# A minibinder against a bacterial nucleotidyltransferase domain protein

The target is a bacterial protein containing a nucleotidyltransferase domain. Its site is a helical surface where hydrophobic side chains lie among charged ones.

Target sequence: MTSSEIKERIARYCAGKTEIAACCLFGSHAAGRNRPGSDLDVAFFLDASVPISSYNDFRFTVIAELGRITRLDVHPLIMNNAGELVLDQVFRKGTCLYQRDPEALRAFRSRRLPMIAEFSYYVAMMRSKLKQRYGDQAHG

Starting binder, 84 residues: MKESVRKKLERLKRMTEEIAKRLEEDKSGHPYVPTFLNMAAQLIELIDIVLAADSPEAPDHLKDLVVIYNILNRKVMAYEKAQQ

Predicted complex (target, then binder):
């Protein structure tokens, strides 16, 4: 089964499920560096109506159903409550295969990534200033 | 640095450690918890660098560190409110 065929099957699967608002491939498959049988790292953006209490059932369902469809071990990530570091990886290095409403995912990205970006900006500025003033303490 | 500035830096460090302690007691498994703990650790590292440097620039550094603390505290408080 080709990489393009896998991506098509994932997109069709997502289109058939109303709880899925968007789906992005990340990790080795998104980078094009996957080997035959590589695990499938898939990030799901769920509709706002889906309660957090159902997230584990959603994960188990997707592992079984998409695993059968792709014949790969599926590692699902639910973006709605994922950490900012892994979300940054998905948004910068991932490939989006399905979006029911592109505006909803874009709004989510804008809301979630500023949480780390603001902090990281000021920390980076401070760290650079301290290194310039006090030198190579970072080597210790 | 002046002793009053050193005491303020040490207080800011303790306040950041208290945020970290509350987050360590959070057993929800929510993925924001390790993110916020890492953010607190980065701020503590910066405070310790300023304390060790012991320079006349410490009051300016304190102002920058307070900005970073306020960002962290606002985000953690918003998270904690959303959990209620």
């Amino acid at each position: 089964m080709t990489s393009s065929e896998i991506k098509e099957r994932i997109a069709r699967y997502c289109a058939g499920k109303t709880e899925i608002a968007a789906c992005c491939l990340f990790g080795s498959h998104a980078a094009g560096r996957n080997r035959p049988g590589s695990d499938l790292d898939v990030a799901f953006f769920l509709d706002a109506s889906v309660p957090i209490s159902s997230y584990n059932d959603f994960r188990f369902t997707v592992i079984a159903e998409l695993g059968r469809i792709t014949r790969l071990d599926v590692h699902p990530l639910i973006m709605n409550n994922a950490g900012e570091l892994v979300l940054d990886q998905v948004f910068r290095k991932g490939t989006c295969l399905y979006q029911r409403d592109p505006e909803a995912l874009r709004a989510f990205r804008s809301r979630r990534l500023p949480m780390i970006a603001e902090f990281s900006y000021y920390v980076a500025m401070m760290r650079s200033k301290l290194k310039q003033r006090y030198g190579d303490q970072a080597h210790g | 640095m002046k002793e009053s500035v050193r005491k303020k830096l040490e207080r800011l460090k303790r306040m950041t450690e208290e945020i970290a302690k509350r987050l360590e007691e959070d057993k929800s498994g929510h993925p924001y918890v390790p993110t916020f703990l890492n953010m607190a650790a980065q701020l503590i590292e910066l405070i310790d660098i300023v304390l060790a440097a012991d320079s006349p620039e410490a009051p300016d550094h304190l102002k920058d560190l307070v900005v970073i603390y306020n960002i962290l505290n606002r985000k953690v408080m918003a998270y904690e409110k959303a959990q209620q």

The binder's helices 2 and 3 cover the target's Phe119, Tyr122, Val123, Met126, Leu130 and Tyr134, with salt bridges to its Glu118, Arg127, Lys129 and Arg133. Every structure and outcome here comes from computation, not laboratory measurement.

Each mutant is built from and compared with the reference, the best design so far, initially the starting binder. Mutations always refer to the binder. Since they come in groups, explanations are inferences, and individual effects usually cannot be separated.

## Helices 2 and 3 on the helical face

Mutant 1 combines L46M, E57G and L72W. Binder Leu46 rests on the target's Val123, Met126 and Arg127, Glu57 bonds with target Arg133 and Tyr134, and Leu72 touches target Phe119. The combination is expected to reduce affinity. No reliable pose emerges, but glycine removes the polar side chain and tends to destabilize helices, while tryptophan may crowd Phe119.

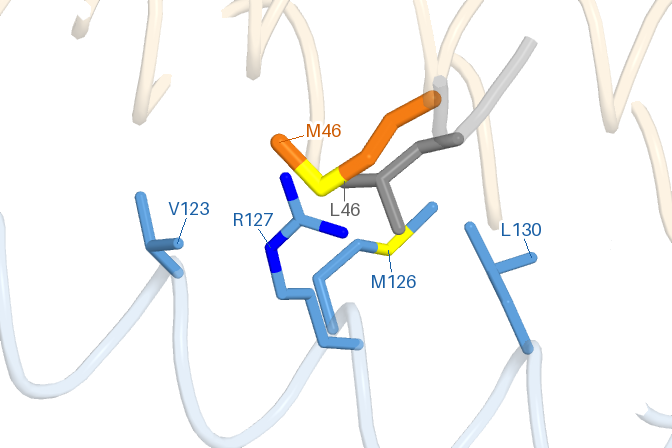
L46M beside target Val123, Met126, Arg127 and Leu130, with the old side chain gray, the new one orange and target residues blue. These views use one predicted model apiece and draw its polar contacts as dashes; the text counts only contacts that most of the models share.

Mutant 2 carries E57W, I68Y and L72Y. Besides the contacts of Glu57 and Leu72, this involves binder Ile68, nestled among the target's Phe119, Tyr122, Val123 and Met126. It is expected to be a weaker binder, and its placement is uncertain. Aromatic rings may not fit where the smaller aliphatic side chains sit, and tryptophan cannot form a salt bridge.

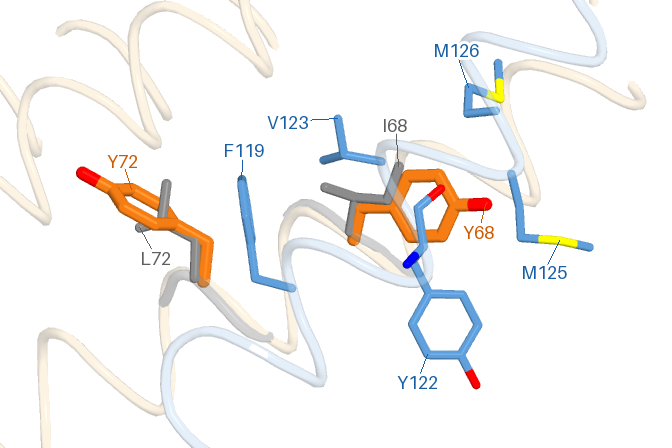
I68Y and L72Y overlaid on the earlier pose, near target Phe119, Tyr122, Val123 and Met126.

In mutant 3, Q42E and H61L replace a glutamine lying against target Phe119 and a histidine that touches target Met126 and Leu130 and hydrogen-bonds to Tyr134. The pair is predicted to be deleterious, with no dependable docking. Leucine cannot make that hydrogen bond, and glutamate brings charge toward a hydrophobic ring.

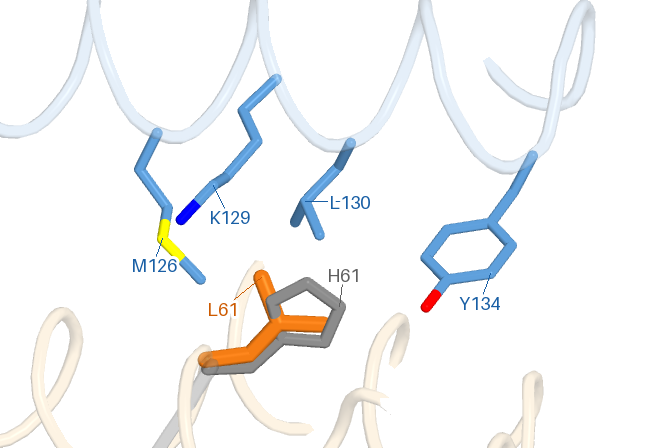
H61L overlaid on the earlier pose, among target Met126, Lys129, Leu130 and Tyr134.

Mutant 4 introduces L46I, E57A and I68W, altering both binder residues that touch target Val123 and the glutamate paired with target Arg133. These changes are expected to hurt greatly. The complex is unresolved, though tryptophan plausibly overfills the space that isoleucine occupies, and alanine gives up the polar bonds.

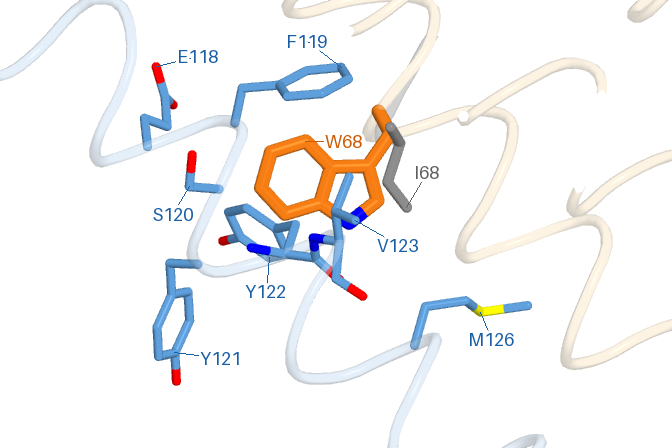
I68W overlaid on the earlier pose, against target Phe119, Tyr122, Val123 and Met126.

L46F and E57M make up mutant 5, replacing the leucine against target Met126 and the glutamate bonded to target Arg133 and Tyr134. The result is computed to be unfavorable. Without a trustworthy pose the cause stays open, but excess bulk at binder position 46 and lost charge at 57 are both candidates.

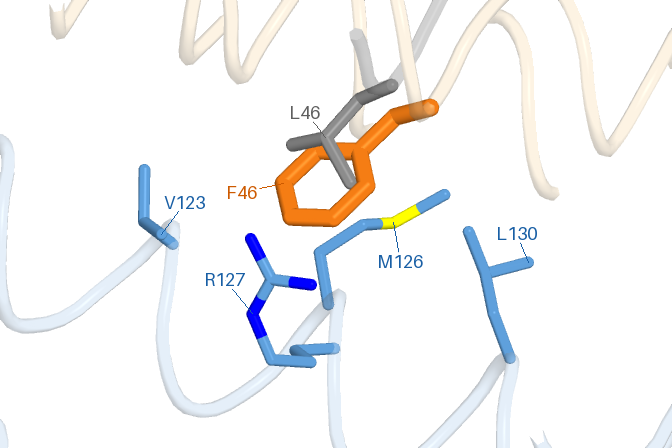
L46F next to target Val123, Met126, Arg127 and Leu130.

Mutant 6 pairs M39L with I68R. Binder Met39 leans on target Phe119, and Ile68 fills the center of the same hydrophobic patch. A much weaker binder is expected, and no clear binding mode appears. M39L is chemically conservative, so burying arginine's charge is the likelier problem.

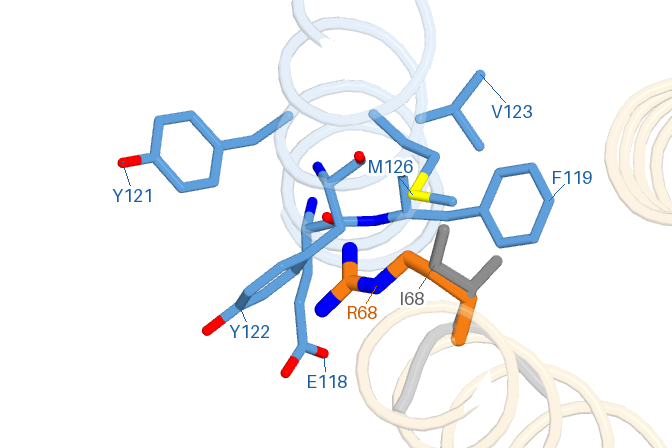
I68R overlaid on the earlier pose, facing target Phe119, Tyr122, Val123 and Met126.

Mutant 7 has T35H and H61L. Binder Thr35 contacts target Ile116, while His61 bonds to target Tyr134 near the opposite end of the site. This pair is expected to reduce affinity, and the model cannot place the binder with confidence. Sharing H61L with mutant 3 casts suspicion on the missing histidine without isolating its effect.

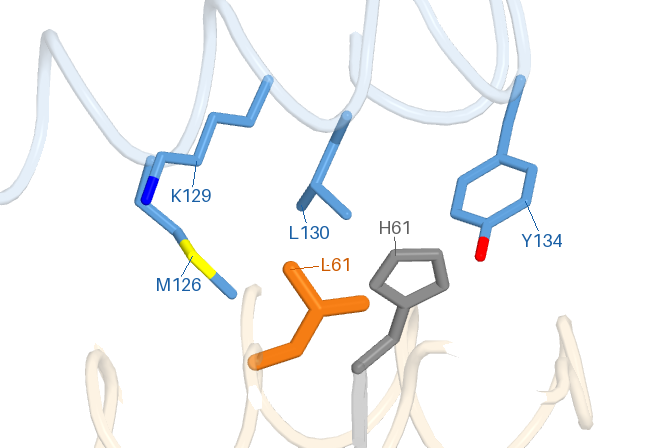
H61L with target Met126, Lys129, Leu130 and Tyr134.

In mutant 8, D64L and K75M exchange charged residues for hydrophobic ones. Binder Asp64 pairs with target Lys129 and touches Met126; binder Lys75 pairs with target Glu118 and touches Met115. The exchange is predicted to be deleterious and leaves the pose in doubt. Extra nonpolar surface apparently does not repay the lost salt bridges. The starting binder remains the reference.

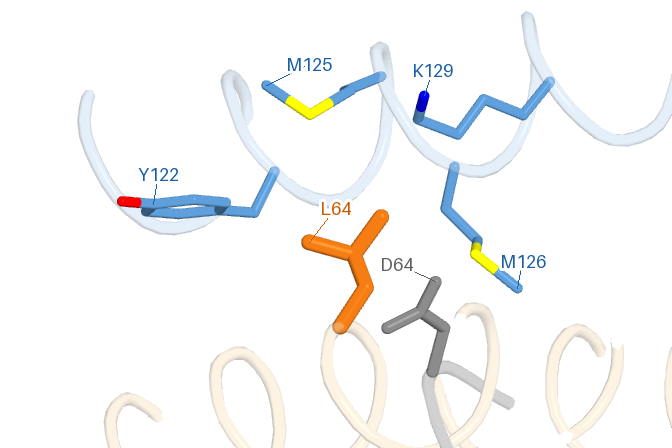
D64L near target Tyr122, Met125, Met126 and Lys129.

## The loop before helix 2 and the interface edges

Mutant 9 brings G29F, P31L and Y32D to the binder's loop and the start of helix 2, where none of the original residues touches the target consistently. It is expected to enhance affinity and becomes the reference. Binder Phe29 now rests on target Ser49, Leu31 meets target Phe45 and Ala48, and Asp32 forms a salt bridge with target Arg111. The gain probably comes from extending the interface with complementary side chains while retaining the core.

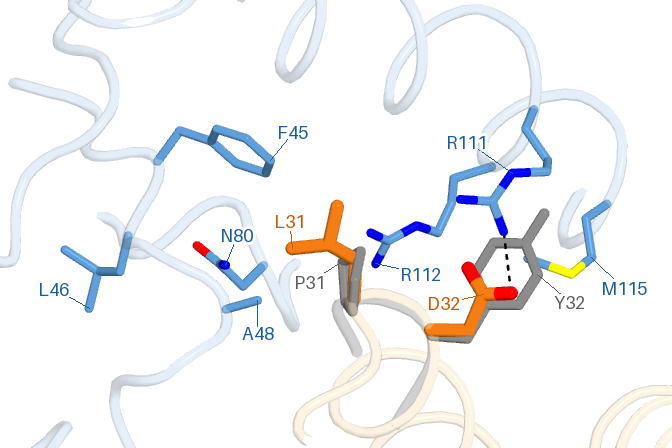
Y32D and P31L near target Phe45, Ala48, Arg111 and Arg112, with the old binder overlaid on the new pose.

Mutant 10 applies Q42E, H61L and V67F. The first two revisit the binder glutamine originally beside target Phe119 and the histidine bonded to target Tyr134, while Val67 touches target Tyr122. The set is computed to be strongly unfavorable, with no credible pose. The extended interface apparently cannot offset whatever these substitutions disrupt.

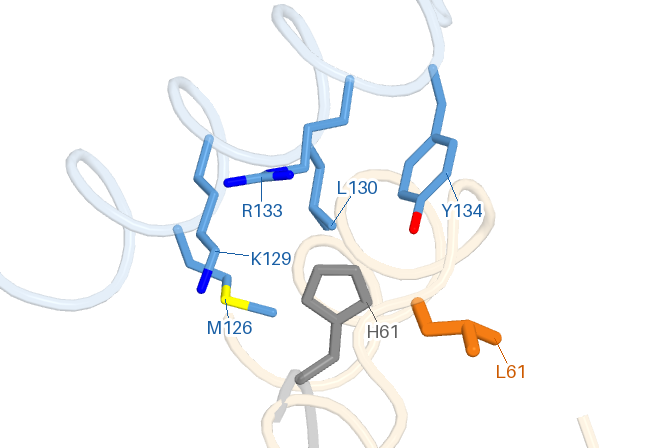
H61L overlaid on the earlier pose, beside target Met126, Leu130, Arg133 and Tyr134.

Mutant 11 contains P34E, L37H and E57M. In the reference, binder Pro34 touches target Asn80, Leu37 touches target Ile52, and Glu57 bonds with target Arg133 and Tyr134. The mutations are expected to hurt. Binder Glu34 and His37 make no lasting contact, and Met57 merely lies against Arg133. Binder Lys75 also loses a hydrogen bond to the backbone of target Met115. Chemistry seems mismatched at both ends, with polar residues replacing nonpolar packing and methionine replacing a charge partner.

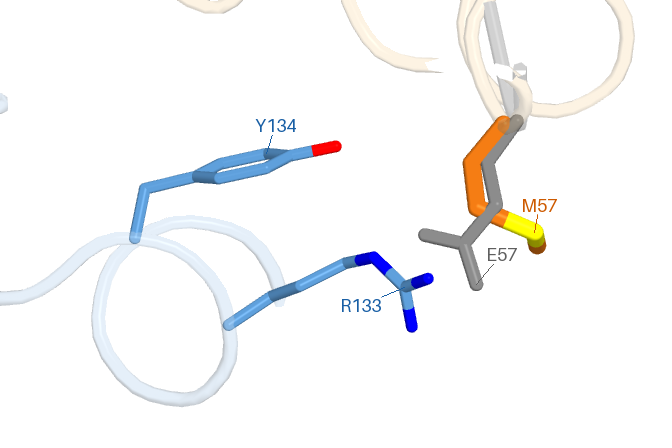
E57M beside target Arg133 and Tyr134, with the old binder overlaid on the new pose.

Mutant 12 changes helix 3 through D64E, V67F and R74Q. Binder Asp64 pairs with target Lys129, Val67 touches target Tyr122, and Arg74 pairs with target Glu118. The combination is predicted to be neutral and is not carried forward. Glu64 keeps its salt bridge, Phe67 still meets Tyr122, and Gln74 disengages. Unless opposing effects cancel, the Arg74 bridge is dispensable and V67F is unlikely to be the main problem in mutant 10.

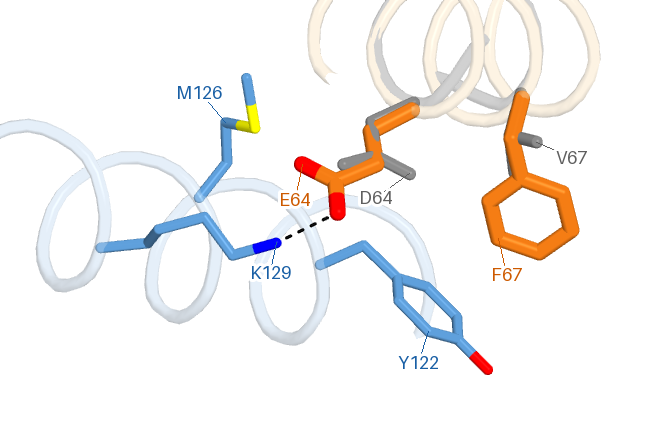
D64E and V67F alongside target Tyr122, Met126 and Lys129.

In mutant 13, D32N and I49T replace the aspartate paired with target Arg111 and an isoleucine touching target Leu130 and Gln137. The mutant is expected to be a weaker binder. Binder Asn32 only grazes target Arg111 and Met115, while Thr49 keeps just Leu130. Elsewhere, binder Pro34 and Met39 gain packing, but Leu72 leaves target Phe119 and Lys75 loses its bond to the target backbone. Lost charge and reduced hydrophobic cover may both contribute.

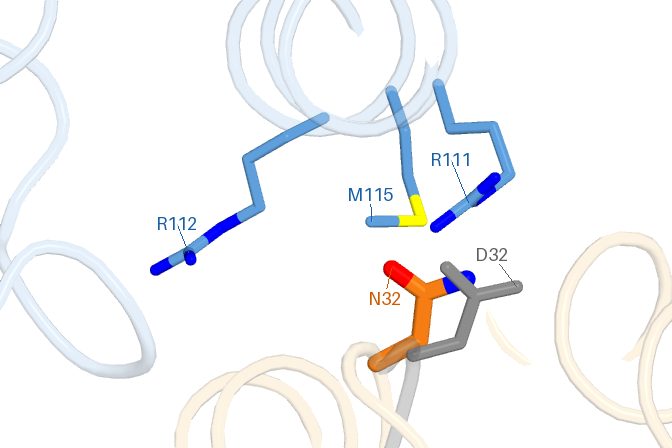
D32N near target Arg111, Arg112 and Met115.

## The start of helix 2 and the hydrophobic core

Mutant 14 combines T35I and N38V. Binder Thr35 now hydrogen-bonds to target Arg112 and the backbone of target Asn80, while binder Asn38 only brushes target Asn81. The pair is expected to enhance affinity greatly, making this the reference. Ile35 lies against Asn81 and Arg112, Val38 settles on Asn81, and binder Pro34 gains target Ile52. Although Asn81 and Arg112 are polar, snug packing against them may be worth more than exposed hydrogen bonds that compete with water.

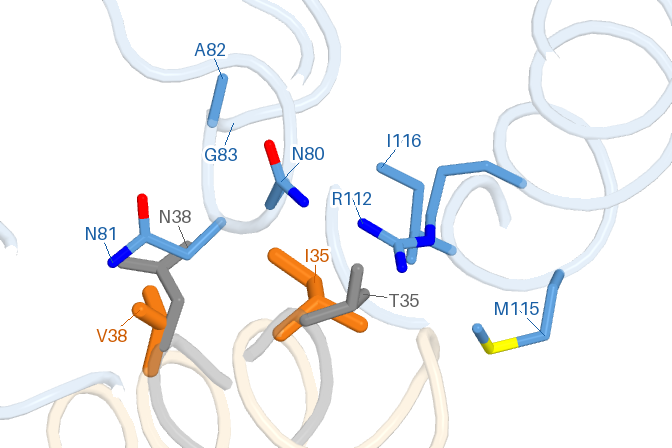
T35I and N38V by target Asn80, Asn81, Ala82 and Arg112.

Mutant 15 introduces P34E, H61D and I71K. Binder Pro34 touches target Ile52 and Asn81, His61 covers target Met126, Leu130 and Tyr134, and Ile71 contacts target Glu118, Phe119 and Tyr122. The changes are predicted to be strongly deleterious. Binder Asp61 and Asp60 gain salt bridges to target Lys129 and Arg133, and Lys71 pairs with Glu118. However, Asp61 leaves Leu130, Glu34 disengages, and binder Phe29, Leu31 and Asp32 all lose contacts. The new charge pairs seem poor compensation for lost packing and a loosened loop.

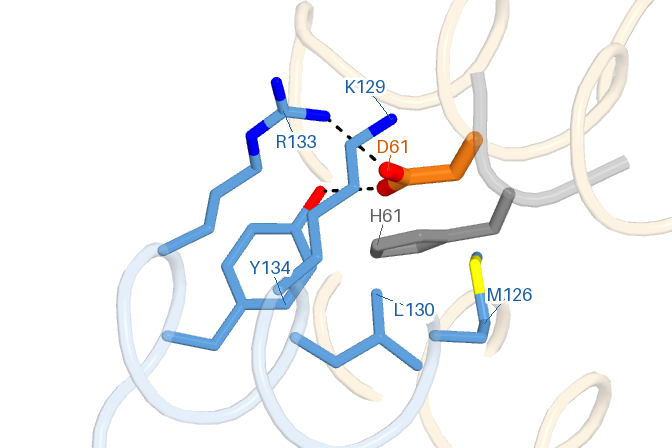
H61D among target Met126, Lys129, Leu130, Arg133 and Tyr134.

L46D, E57K and L65G form mutant 16. Both binder leucines touch target Met126, and Glu57 pairs with target Arg133. Together they are expected to hurt severely, and no convincing complex results. Aspartate would bury a charge, lysine would repel Arg133, and glycine could leave a cavity and weaken helix 3.

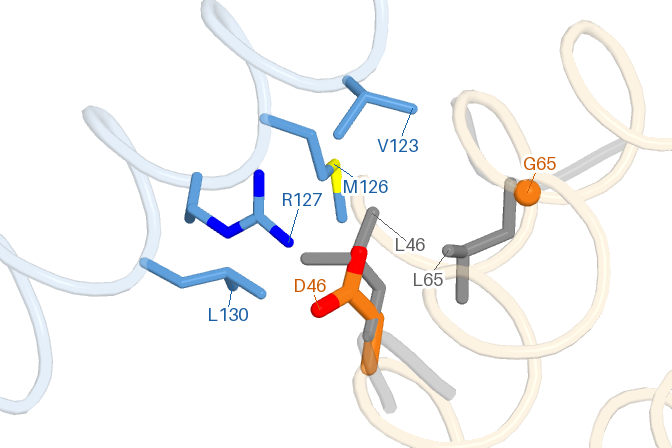
L46D and L65G overlaid on the earlier pose, near target Val123, Met126, Arg127 and Leu130.

Mutant 17 carries H30Q and I49A. Binder His30 only skims target Arg111, whereas Ile49 sits on target Leu130. The outcome is computed to be highly unfavorable, with the binder's position unsettled. Since mutant 13 also shrinks Ile49, lost cover over Leu130 is a reasonable suspect, though H30Q may contribute.

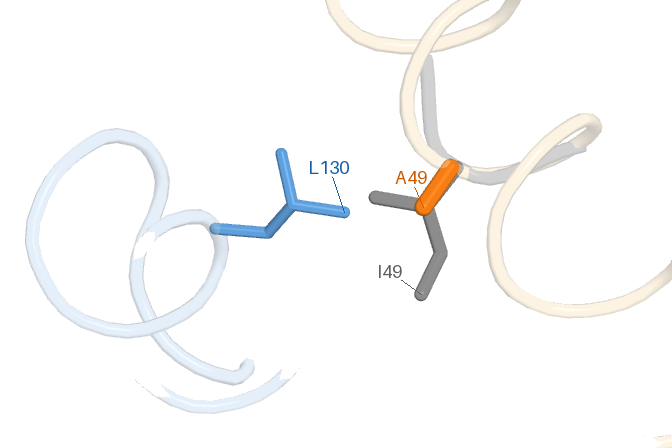
I49A overlaid on the earlier pose, opposite target Leu130.

In mutant 18, M39K and E57W replace the methionine on target Phe119 and the glutamate bonded to target Arg133 and Tyr134. A far weaker binder is expected. The binder adopts a different pose, with Lys39 making no stable contact and Trp57 lying on target Pro114, Met115 and Glu118. Those contacts probably reflect the loss of the original arrangement more than a useful new site.

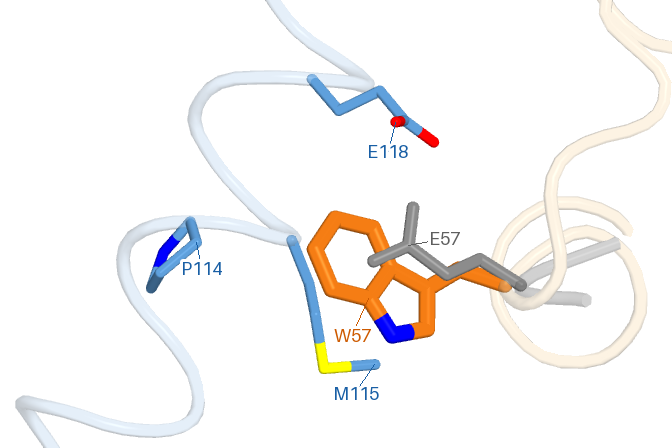
E57W by target Pro114, Met115 and Glu118, with the old binder overlaid on the new pose.

## The whole interface

The best design is mutant 14, carrying G29F, P31L, Y32D, T35I and N38V. Its interface is modelled with confidence, and it is expected to be a much stronger binder than the starting design.

Final sequence: MKESVRKKLERLKRMTEEIAKRLEEDKSFHLDVPIFLVMAAQLIELIDIVLAADSPEAPDHLKDLVVIYNILNRKVMAYEKAQQ

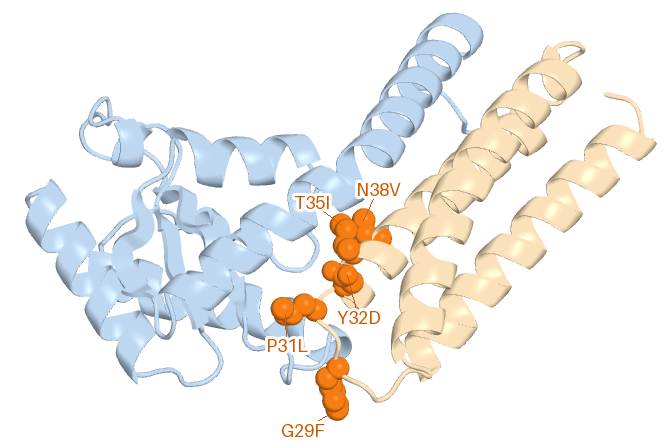
The final complex, with the target pale blue, the binder pale orange and side chains that differ from the start as orange spheres.

The predictions favor keeping the hydrophobic core: binder Met39, Leu46, Ile49, Leu65, Ile68, Ile71 and Leu72 over the target surface from Phe119 to Leu130. Around it, they favor His61 and Glu57 bonded to target Tyr134, with Glu57 also pairing with Arg133, and an acid at binder position 64 facing target Lys129. Binder positions 67 and 74 appear more flexible.

The predicted gains come from extending this interface. Hydrophobic side chains at binder positions 29 and 31 reach target Phe45, Ala48 and Ser49, and an acid at 32 meets target Arg111 and Arg112. Compact nonpolar residues at binder positions 34, 35 and 38 cover target Asn81 and nearby Ile52 and Arg112.

With the caution that no mutation is tested alone, the predictions disfavor charges in the core, aromatic bulk at binder positions 46, 68 and 72, smaller residues at 49, and removing the acids at 32, 57 and 64 or the histidine at 61.